# An antibody Fv against Candida albicans ribosomal protein uL24

The binder covers a patch of beta strands, a lysine-rich loop and the edge of a helix on large ribosomal subunit protein uL24 from Candida albicans. Charged and nonpolar side chains share this surface.

Target sequence: MAKISQDVSSSRSKARKAYFTASSVERRVLLSAPLSKELRQQYNVKSLPIRQNDEVLVVRGSKKGSEGKVNSVYRLKFAIQVDKLQKEKSNGASVPINIHPSKVVITKLHLDKDRKALIQRKGGKAE

Starting Fv: VH: QVQLVQSGAEVKKPGASVKVSCKAFGYTFTSYLIHWVRQAPGQGLEWVGWIHPKYDLENYAQKFQGRVTMTRDTSISTAYMELSRLRSDDTAVYYCARYDKYDQTLDIWGQGTMVTVSS VL: DIQMTQSPSSVSASVGDRVTIACRASESVLKYLNWYQQRPGKAPQLLIYAASNLESGVPSRFSGSGSGTDFTLTINSLQPEDFATYYCQQGYNMPLTFGGGTKLEIK

Folding the sequences together gives this model.
């Protein structure tokens, strides 16, 4: 009875979910980038975790000056991929370049309910 | 109709500064980087830097770090490049050019501003 | 920085000739290679972008080809207005870098 108890299985399932959820939230914070001056003034927030469909300007590295929409956010690699920013592999194929969020500035926000809530929690104005 | 119009030629002495203006017409000024490129007499094209008119961001070639400042006034759609502590080898035509991020080109150029540095 | 090497540095040719200009990048720039034409006393003008696409208003006698590190500009049947200096420029990385130019002179 204790070995197959719903309470025991439910407690372990909750613990695994909580661990996974907290780790995902922690990784999102580590993938933060500063907002542009205009966005900081508009939303009264200095930085946000980068999201898919945000627009960014690359401000450091060999791609400095490039702009584009964020196609992918790789939380495990702490990297983003920006539309049209590619490199050539040894086999001749074009692949996206991984860019660390410290090298970009967010220039346009993709807003949804969760993003607006985050802005408000950071003491800013959503919208 | 899209064009960049630059300020007139300048003659300067060594050690002075020069500020070149670049006024945009026929497009949304704040939507495009402005690059500055110079060309010494009989020489090729040399990149000086860029400014993003909308954002508080610029980038300068290492050669010009500490001597060049790029600014803009969005109310009159005008970009500026100021070069200080002028030397005779700064004698060149200075161009502003619009950067088209979609094609990654310098698609519209100003007419150029001749800056002559002589004693 | 990506170095761009153009050859030849100058070429003499006659109206009606075919001329090919080469540009080599020190590392792959994919197709992000542009060509500019500069007539004497004038600003450069965009001629070809993304290696092979003609800018609007550019005559079809101009063509570009290549990818990676090796690129060519070809002018078929030269016209008097084509005698100018031509520059390649990579748009792949900052700083933007230009080839040394090719001066096309009338023979």
């Amino acid at each position: 009875m204790a070995k197959i108890s719903q309470d025991v299985s439910s407690s372990r399932s909750k613990a695994r979910k909580a661990y996974f959820t907290a780790s995902s939230v922690e990784r999102r914070v580590l993938l933060s980038a500063p907002l542009s001056k205009e966005l900081r003034q508009q939303y009264n927030v200095k930085s946000l975790p980068i999201r898919q469909n945000d627009e960014v300007l690359v401000v450091r590295g060999s791609k400095k000056g490039s702009e584009g929409k964020v196609n992918s956010v790789y939380r495990l690699k702490f990297a983003i991929q920006v539309d049209k920013l590619q490199k050539e592999k040894s086999n001749g194929a074009s692949v996206p370049i991984n860019i660390h969020p410290s090298k970009v500035v967010i220039t346009k926000l993709h807003l949804d309910k969760d993003r607006k809530a985050l802005i408000q929690r950071k003491g800013g104005k959503a919208e | 109709q899209v064009q960049l119009v630059q300020s007139g030629a300048e003659v300067k002495k060594p050690g002075a500064s020069v500020k070149v203006s670049c006024k945009a017409f026929g497009y949304t000024f704040t939507s495009y980087l402005i690059h500055w490129v110079r060309q010494a007499p009989g020489q090729g094209l040399e990149w000086v830097g860029w400014i993003h008119p909308k954002y508080d961001l610029e980038n300068y070639a290492q050669k010009f770090q500490g001597r060049v400042t790029m600014t803009r006034d969005t109310s009159i759609s005008t970009a500026y490049m100021e070069l200080s502590r002028l030397r005779s080898d700064d004698t060149a035509v200075y161009y502003c050019a619009r950067y088209d991020k979609y094609d990654q080109t310098l698609d519209i150029w100003g007419q150029g501003t001749m800056v002559t540095v002589s004693s | 920085d990506i170095q761009m090497t153009q050859s030849p540095s100058s070429v003499s040719a006659s109206v009606g000739d075919r001329v090919t200009i080469a540009c080599r990048a020190s590392e792959s720039v994919l197709k992000y290679l542009n060509w500019y034409q500069q007539r004497p006393g004038k600003a450069p003008q965009l001629l070809i972008y993304a290696a092979s696409n003609l800018e609007s208003g550019v005559p079809s006698r101009f063509s570009g080809s290549g990818s990676g590190t090796d690129f060519t500009l070809t002018i078929n049947s030269l016209q008097p207005e084509d005698f100018a200096t031509y520059y390649c420029q990579q748009g792949y990385n900052m700083p933007l870098t230009f080839g040394g130019g090719t001066k096309l002179e009338i023979k």

Every structure and binding verdict here comes from computation, not experiment. Numbering runs sequentially along each chain, and binder residues are marked VH or VL. Each trial applies its swaps to the baseline, the best design so far.

## The VH face over the strands

Q: Would VH p.Leu33Gln/p.Leu57Ile/p.Tyr102Asp disrupt binding?

A: No, predicted binding improves greatly, and all three swaps enter the baseline. VH Leu33 rests against target Gly65, whereas glutamine hydrogen-bonds to that backbone and to target Glu67. An amide plausibly suits this polar spot, though no swap is tested alone. VH Ile57 keeps the nonpolar contact with target Leu57 and Val59, VH residue 102 still only grazes target Lys84, and VH Lys101 loses its salt bridge to target Glu67.

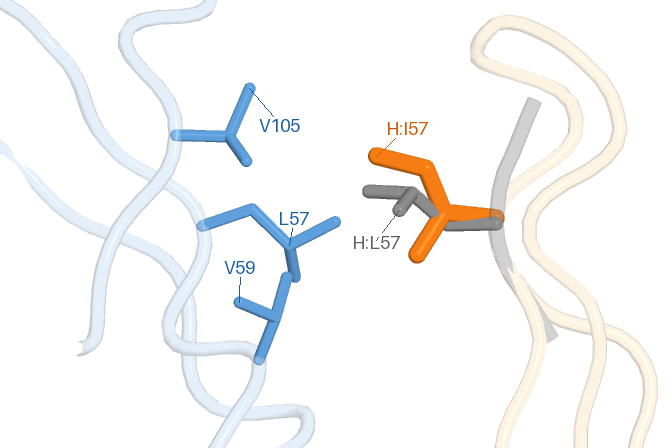
VH p.Leu57Ile beside target Leu57, Val59 and Val105, with the old side chain gray, the new one orange and target residues blue. In every panel, a dashed line is a polar contact in that particular model; only those that persist from model to model count as bonds in the text.

## CDR-H2 and the VL loops

Q: Is VH p.Lys54Tyr with VL p.Tyr92Asp/p.Met94Trp an upgrade over the baseline?

A: No, it is a large predicted downgrade. In the baseline, VL Tyr92 lies against target Lys63 and hydrogen-bonds to the target Gln86 backbone, while VL Met94 touches target Lys64. The variant cannot be placed reliably, so its contacts are unknown.

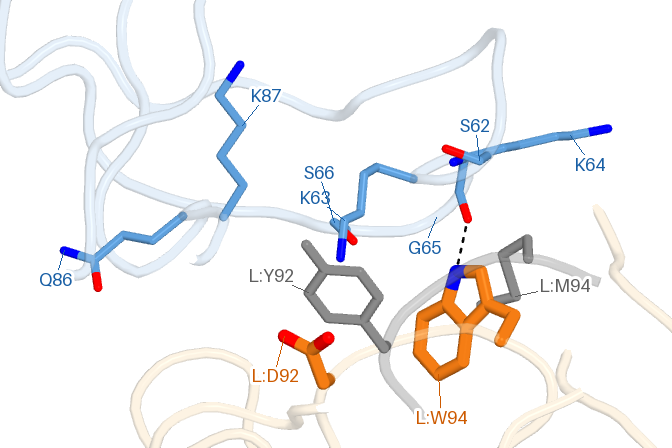
VL p.Tyr92Asp/p.Met94Trp near target Ser62, Lys63, Lys64 and Gln86.

Q: Does VH p.Ile57Met with VL p.Leu30Tyr leave binding better or worse?

A: Far worse, by prediction. VH Met57 trades target Val59 for Val105, VL Tyr30 trades target Gln86 for Lys87, and VL Ser28 lets go of target Glu88. The longer side chains may unsettle the fit, despite two new salt bridges elsewhere.

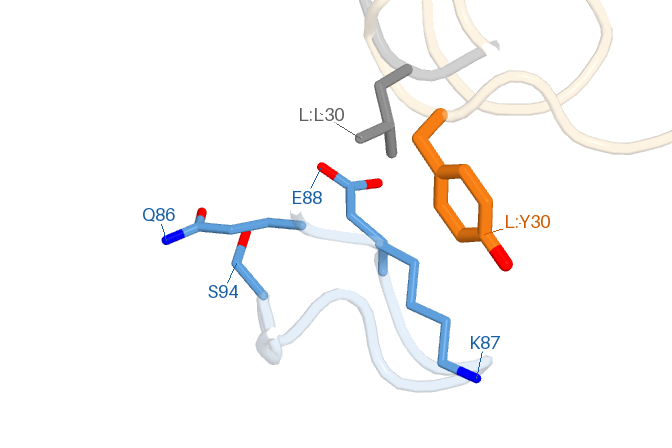
VL p.Leu30Tyr beside target Gln86, Lys87 and Glu88.

Q: Would VH p.Lys54Arg/p.Tyr55Ser with VL p.Tyr92Asp disrupt binding?

A: Yes, modelled binding suffers severely, and no dependable pose emerges. The swaps remove the VH Tyr55 ring from target Ser36 and Thr107, and the VL Tyr92 ring from target Lys63. Lost aromatic packing is a plausible cause.

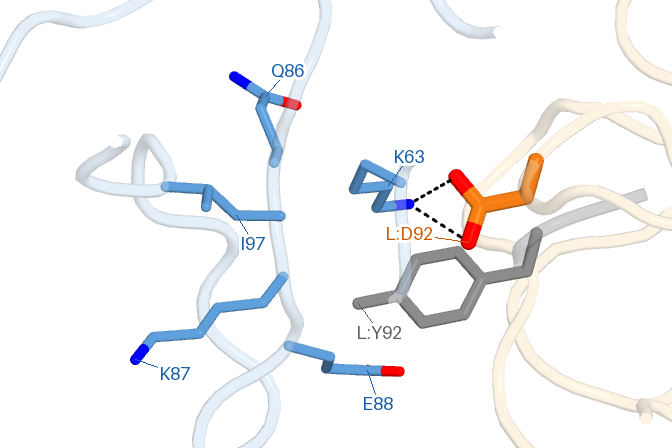
VL p.Tyr92Asp near target Lys63, Gln86 and Ile97.

Q: Is VH p.Lys54Arg/p.Asp103Tyr with VL p.Asn53Thr an upgrade?

A: No, it is a predicted sideways move, so the baseline stays. VH Arg54 leans on target Glu38, which lysine only brushes, but VH Trp50 loses target Leu57. The other two positions make no lasting contact.

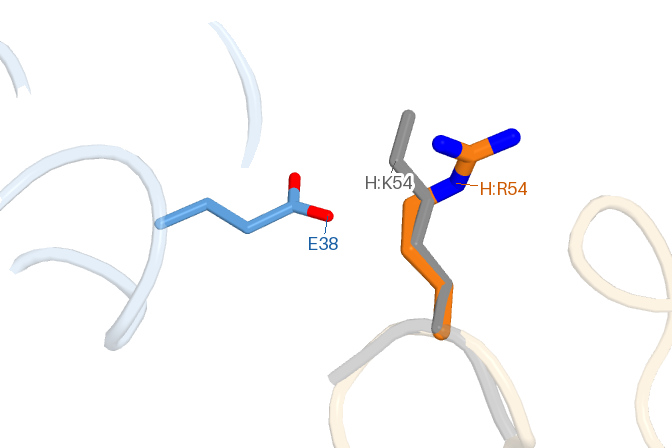
VH p.Lys54Arg beside target Glu38.

Q: Does VH p.Lys54Arg/p.Glu58Pro leave binding better or worse?

A: Neither; computed binding is about equal, and neither swap is kept. VH Arg54 now forms a salt bridge with target Glu38 on the helix, while VH residue 58 stays off the target. An added charge pair does not guarantee a gain.

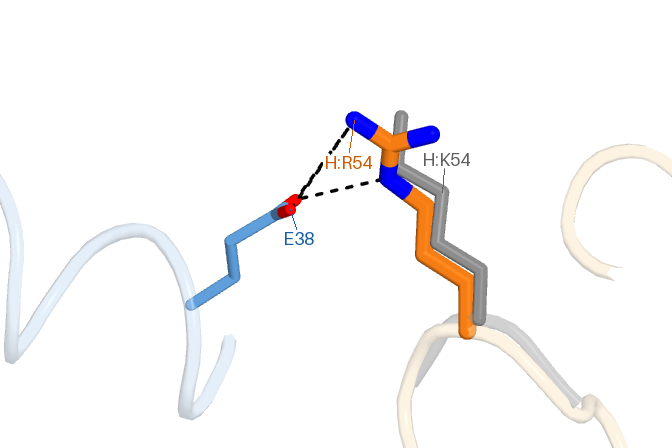
VH p.Lys54Arg with target Glu38.

Q: Would VL p.Tyr92Trp/p.Asn93Gln disrupt binding?

A: Yes, predicted binding falls sharply. In CDR-L3, VL Trp92 spreads over target Lys63, Gln86 and Lys87 but loses tyrosine's hydrogen bond to the Gln86 backbone. VL Gln93 hydrogen-bonds to target Ser62 instead of Lys63. Exact polar geometry may matter more here than added bulk.

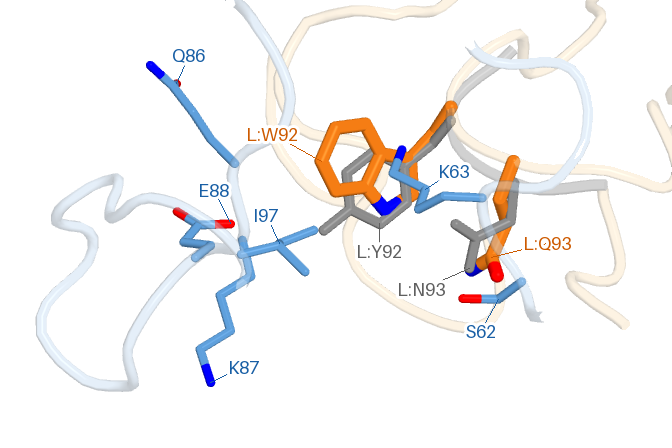
VL p.Tyr92Trp/p.Asn93Gln near target Ser62, Lys63, Gln86 and Lys87.

Q: Is VH p.Lys54Arg/p.Gln104Pro with VL p.Asn53Thr an upgrade?

A: No, the prediction is level and the baseline stands. VH Arg54 both touches target Glu38 and pairs with its charge, while the other swapped residues have no stable partner. Elsewhere, small packing contacts come and go.

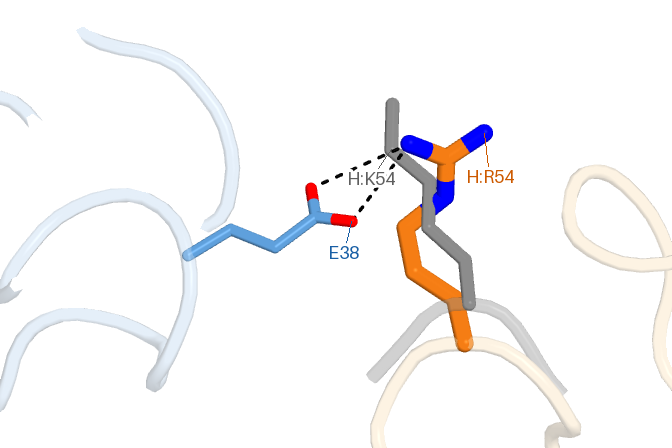
VH p.Lys54Arg next to target Glu38.

Q: Does VH p.Ile57Asn/p.Glu58Lys leave binding better or worse?

A: Worse, as modelled. VH Asn57 keeps target Leu57 but loses Val59, and a polar amide probably suits that greasy patch poorly. VH Lys58 finds no steady partner, and VL Met94 loses its backbone hydrogen bond with target Ser62.

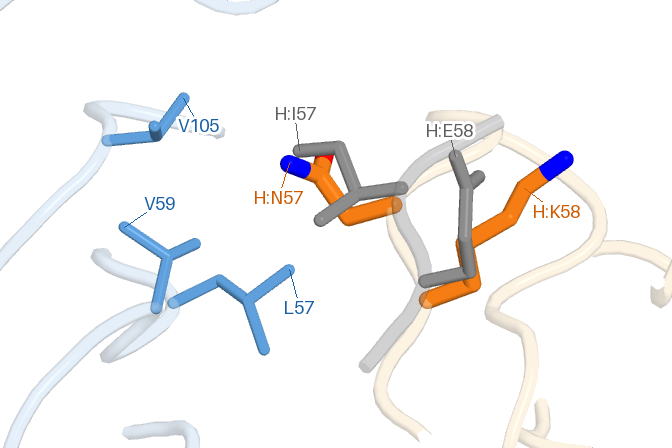
VH p.Ile57Asn/p.Glu58Lys near target Leu57, Val59 and Val105.

## The rim of the interface

Q: Would VH p.Lys54Arg with VL p.Tyr32Leu disrupt binding?

A: No, it enhances predicted binding, and both swaps join the baseline. VH Arg54 forms its salt bridge with target Glu38. In CDR-L1, VL Tyr32 only skims target Lys84, and leucine has no lasting contact. Since arginine brings no gain in earlier combinations, VL Leu32 or the pairing may matter, but the contacts do not show how.

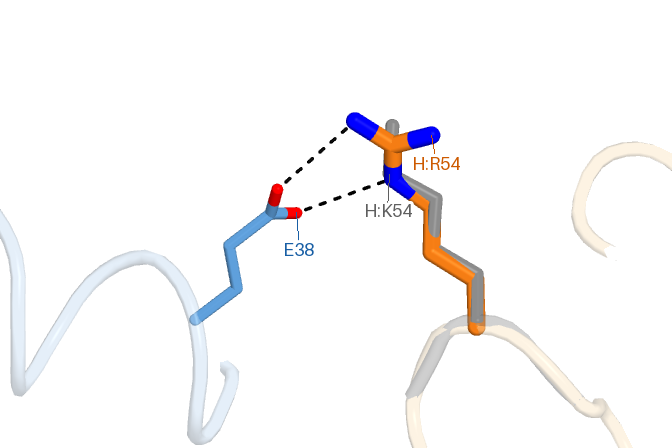
VH p.Lys54Arg alongside target Glu38.

Q: Is VH p.Ser31Asp/p.Asp103Asn with VL p.Val29Ile an upgrade?

A: No, it is a computed sideways move and is not kept. None of these positions holds the target before or after. VH Lys101 gains a salt bridge to target Glu55, while VH His52 loses its hydrogen bond to target Glu67.

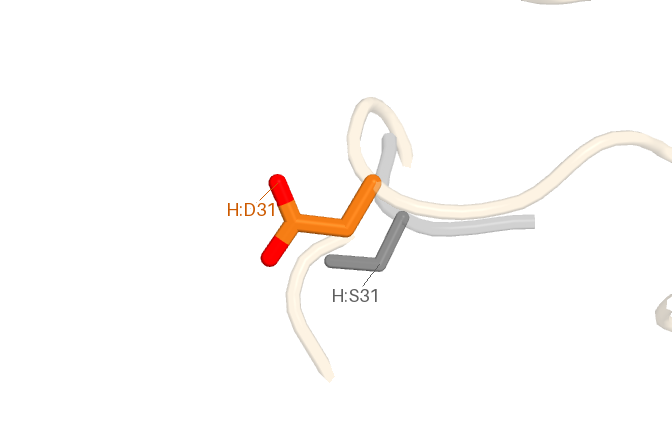
VH p.Ser31Asp, with no target residue close enough to draw.

Q: Does VH p.Thr105Ser with VL p.Val29Ile leave binding better or worse?

A: Neither; expected binding is about equal, and the baseline stays. Both swaps are conservative and lack steady target contact. VH Trp50 and Ile57 slip off target Leu57 at no evident cost.

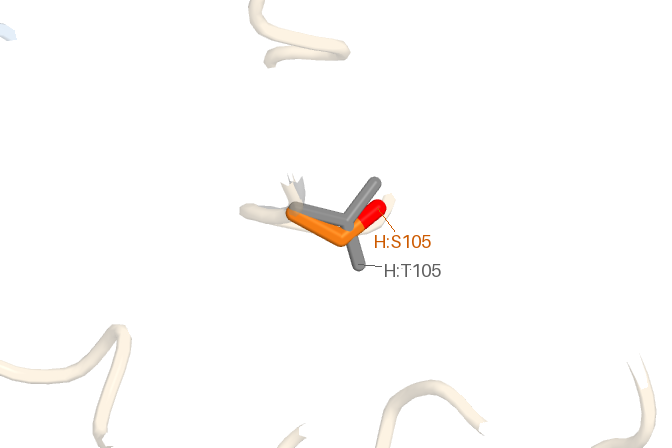
VH p.Thr105Ser, with no target residue nearby.

Q: Would VH p.Glu58Pro/p.Thr105Asn with VL p.Leu32Asp disrupt binding?

A: Yes, predicted binding weakens. None of the three steadily touches the target in either form, yet VH Ile57 loses both target Leu57 and Val59. The effect may be indirect, and the contacts single out no swap.

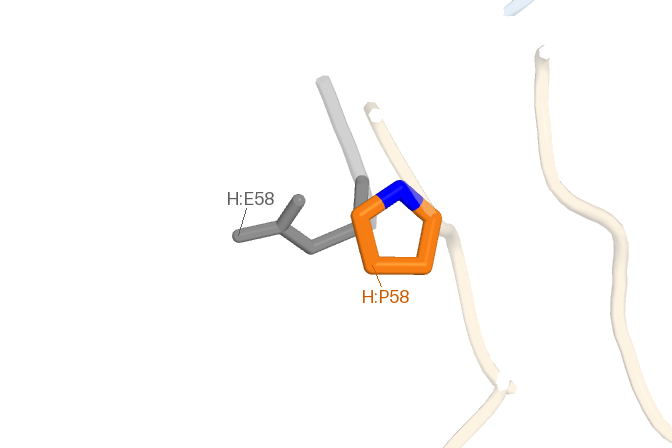
VH p.Glu58Pro, with no target residue in drawing range.

## The central contacts and their neighboring loops

Q: Is VH p.Gln33Trp/p.Trp50Val with VL p.Tyr92Ser an upgrade?

A: No, it is a steep predicted downgrade, with no trustworthy pose. The swaps remove the VH Gln33 amide that bonds to target Gly65 and Glu67, the VH Trp50 ring over target Leu57 and Gly65, and the VL Tyr92 ring on target Lys63. Any of these losses could contribute.

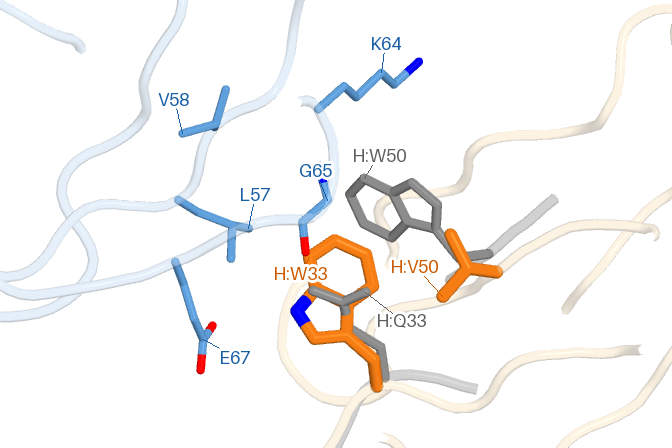
VH p.Gln33Trp/p.Trp50Val near target Leu57, Lys64, Gly65 and Glu67.

Q: Does VH p.Glu58Pro/p.Asp103Asn leave binding better or worse?

A: Neither; modelled binding is about the same, so the baseline holds. Both swaps remove a negative charge, but neither position engages the target before or after, which may explain the indifference.

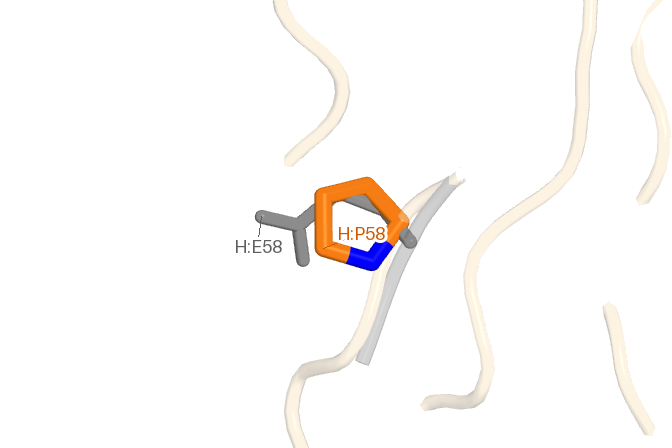
VH p.Glu58Pro, with no target residue near enough to show.

Q: Would VH p.Arg54Lys/p.Ile57Phe with VL p.Tyr92His disrupt binding?

A: Yes, computed binding declines. VH Lys54 gives up the salt bridge to target Glu38. VL His92 adds a hydrogen bond to target Lys63 but loses the packing there and the bond to the target Gln86 backbone. VH Phe57 additionally reaches target Val105, apparently without making up the difference.

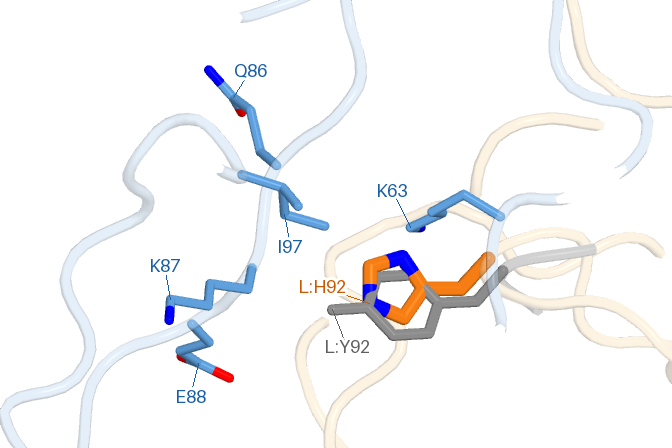
VL p.Tyr92His beside target Lys63, Gln86 and Lys87.

Q: Is VH p.Tyr32His/p.Asp103Asn with VL p.Glu55Gln an upgrade?

A: Yes, it is a slight predicted upgrade, and all three swaps enter the baseline. None makes a stable target contact, and VH His52 loses its hydrogen bond to target Glu67. The contacts leave this small gain unexplained.

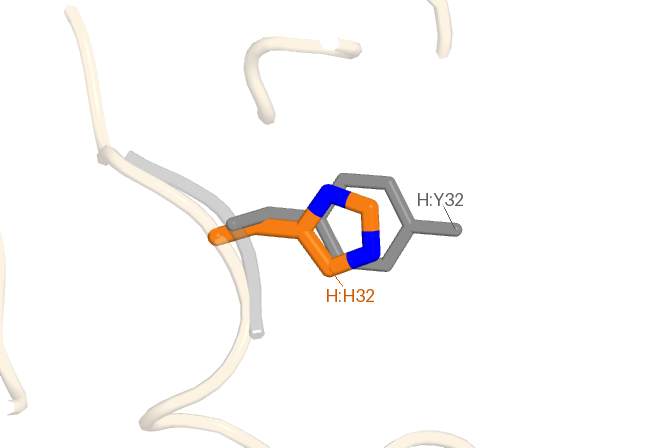
VH p.Tyr32His, with no target residue close enough to draw.

## What this surface favors

The best design overall carries VH p.Tyr32His/p.Leu33Gln/p.Lys54Arg/p.Leu57Ile/p.Tyr102Asp/p.Asp103Asn and VL p.Tyr32Leu/p.Glu55Gln. It is predicted to bind far better than the start, with moderate confidence in the modelled interface.

Final Fv: VH: QVQLVQSGAEVKKPGASVKVSCKAFGYTFTSHQIHWVRQAPGQGLEWVGWIHPRYDIENYAQKFQGRVTMTRDTSISTAYMELSRLRSDDTAVYYCARYDKDNQTLDIWGQGTMVTVSS VL: DIQMTQSPSSVSASVGDRVTIACRASESVLKLLNWYQQRPGKAPQLLIYAASNLQSGVPSRFSGSGSGTDFTLTINSLQPEDFATYYCQQGYNMPLTFGGGTKLEIK

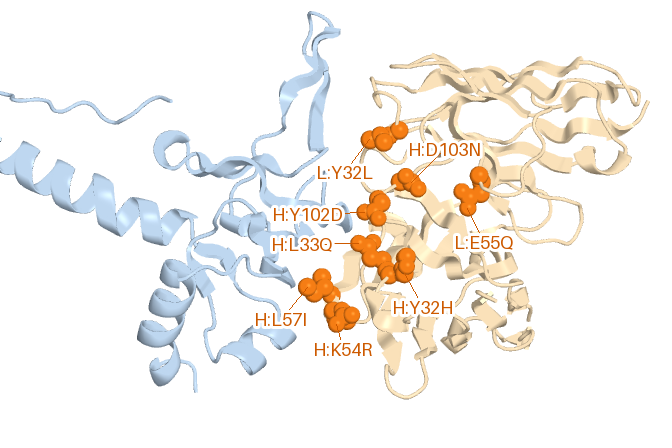
The whole final complex, with the target pale blue, the binder pale orange and side chains that differ from the start as orange spheres.

On VH, the predictions favor a hydrogen-bonding glutamine at 33 for target Gly65 and Glu67, and a branched, nonpolar isoleucine at 57 for target Leu57, Val59 and Val105. They favor keeping the rings of VH Trp50, over target Leu57 and Gly65, and VH Tyr55, over target Ser36 and Thr107. VH Arg54 pairs with target Glu38, though its own benefit is unproven.

On VL, they favor Tyr92, which combines packing on target Lys63 with a hydrogen bond to the target Gln86 backbone. Around it, VL Asn93 and Met94 hold the target loop from Ser62 to Lys64, small polar VL Ser28 bonds to target Glu88, and aliphatic VL Leu30 rests on target Gln86 and Glu88.

Because the swaps come in groups, the cautions are inferences. Every trial that replaces VL Tyr92 (with Asp, Trp, Ser or His) or VH Ile57 (with Met, Asn or Phe) fares worse. The predictions also argue against stripping aromatic rings from the main contacts, or adding bulk at the expense of existing hydrogen bonds.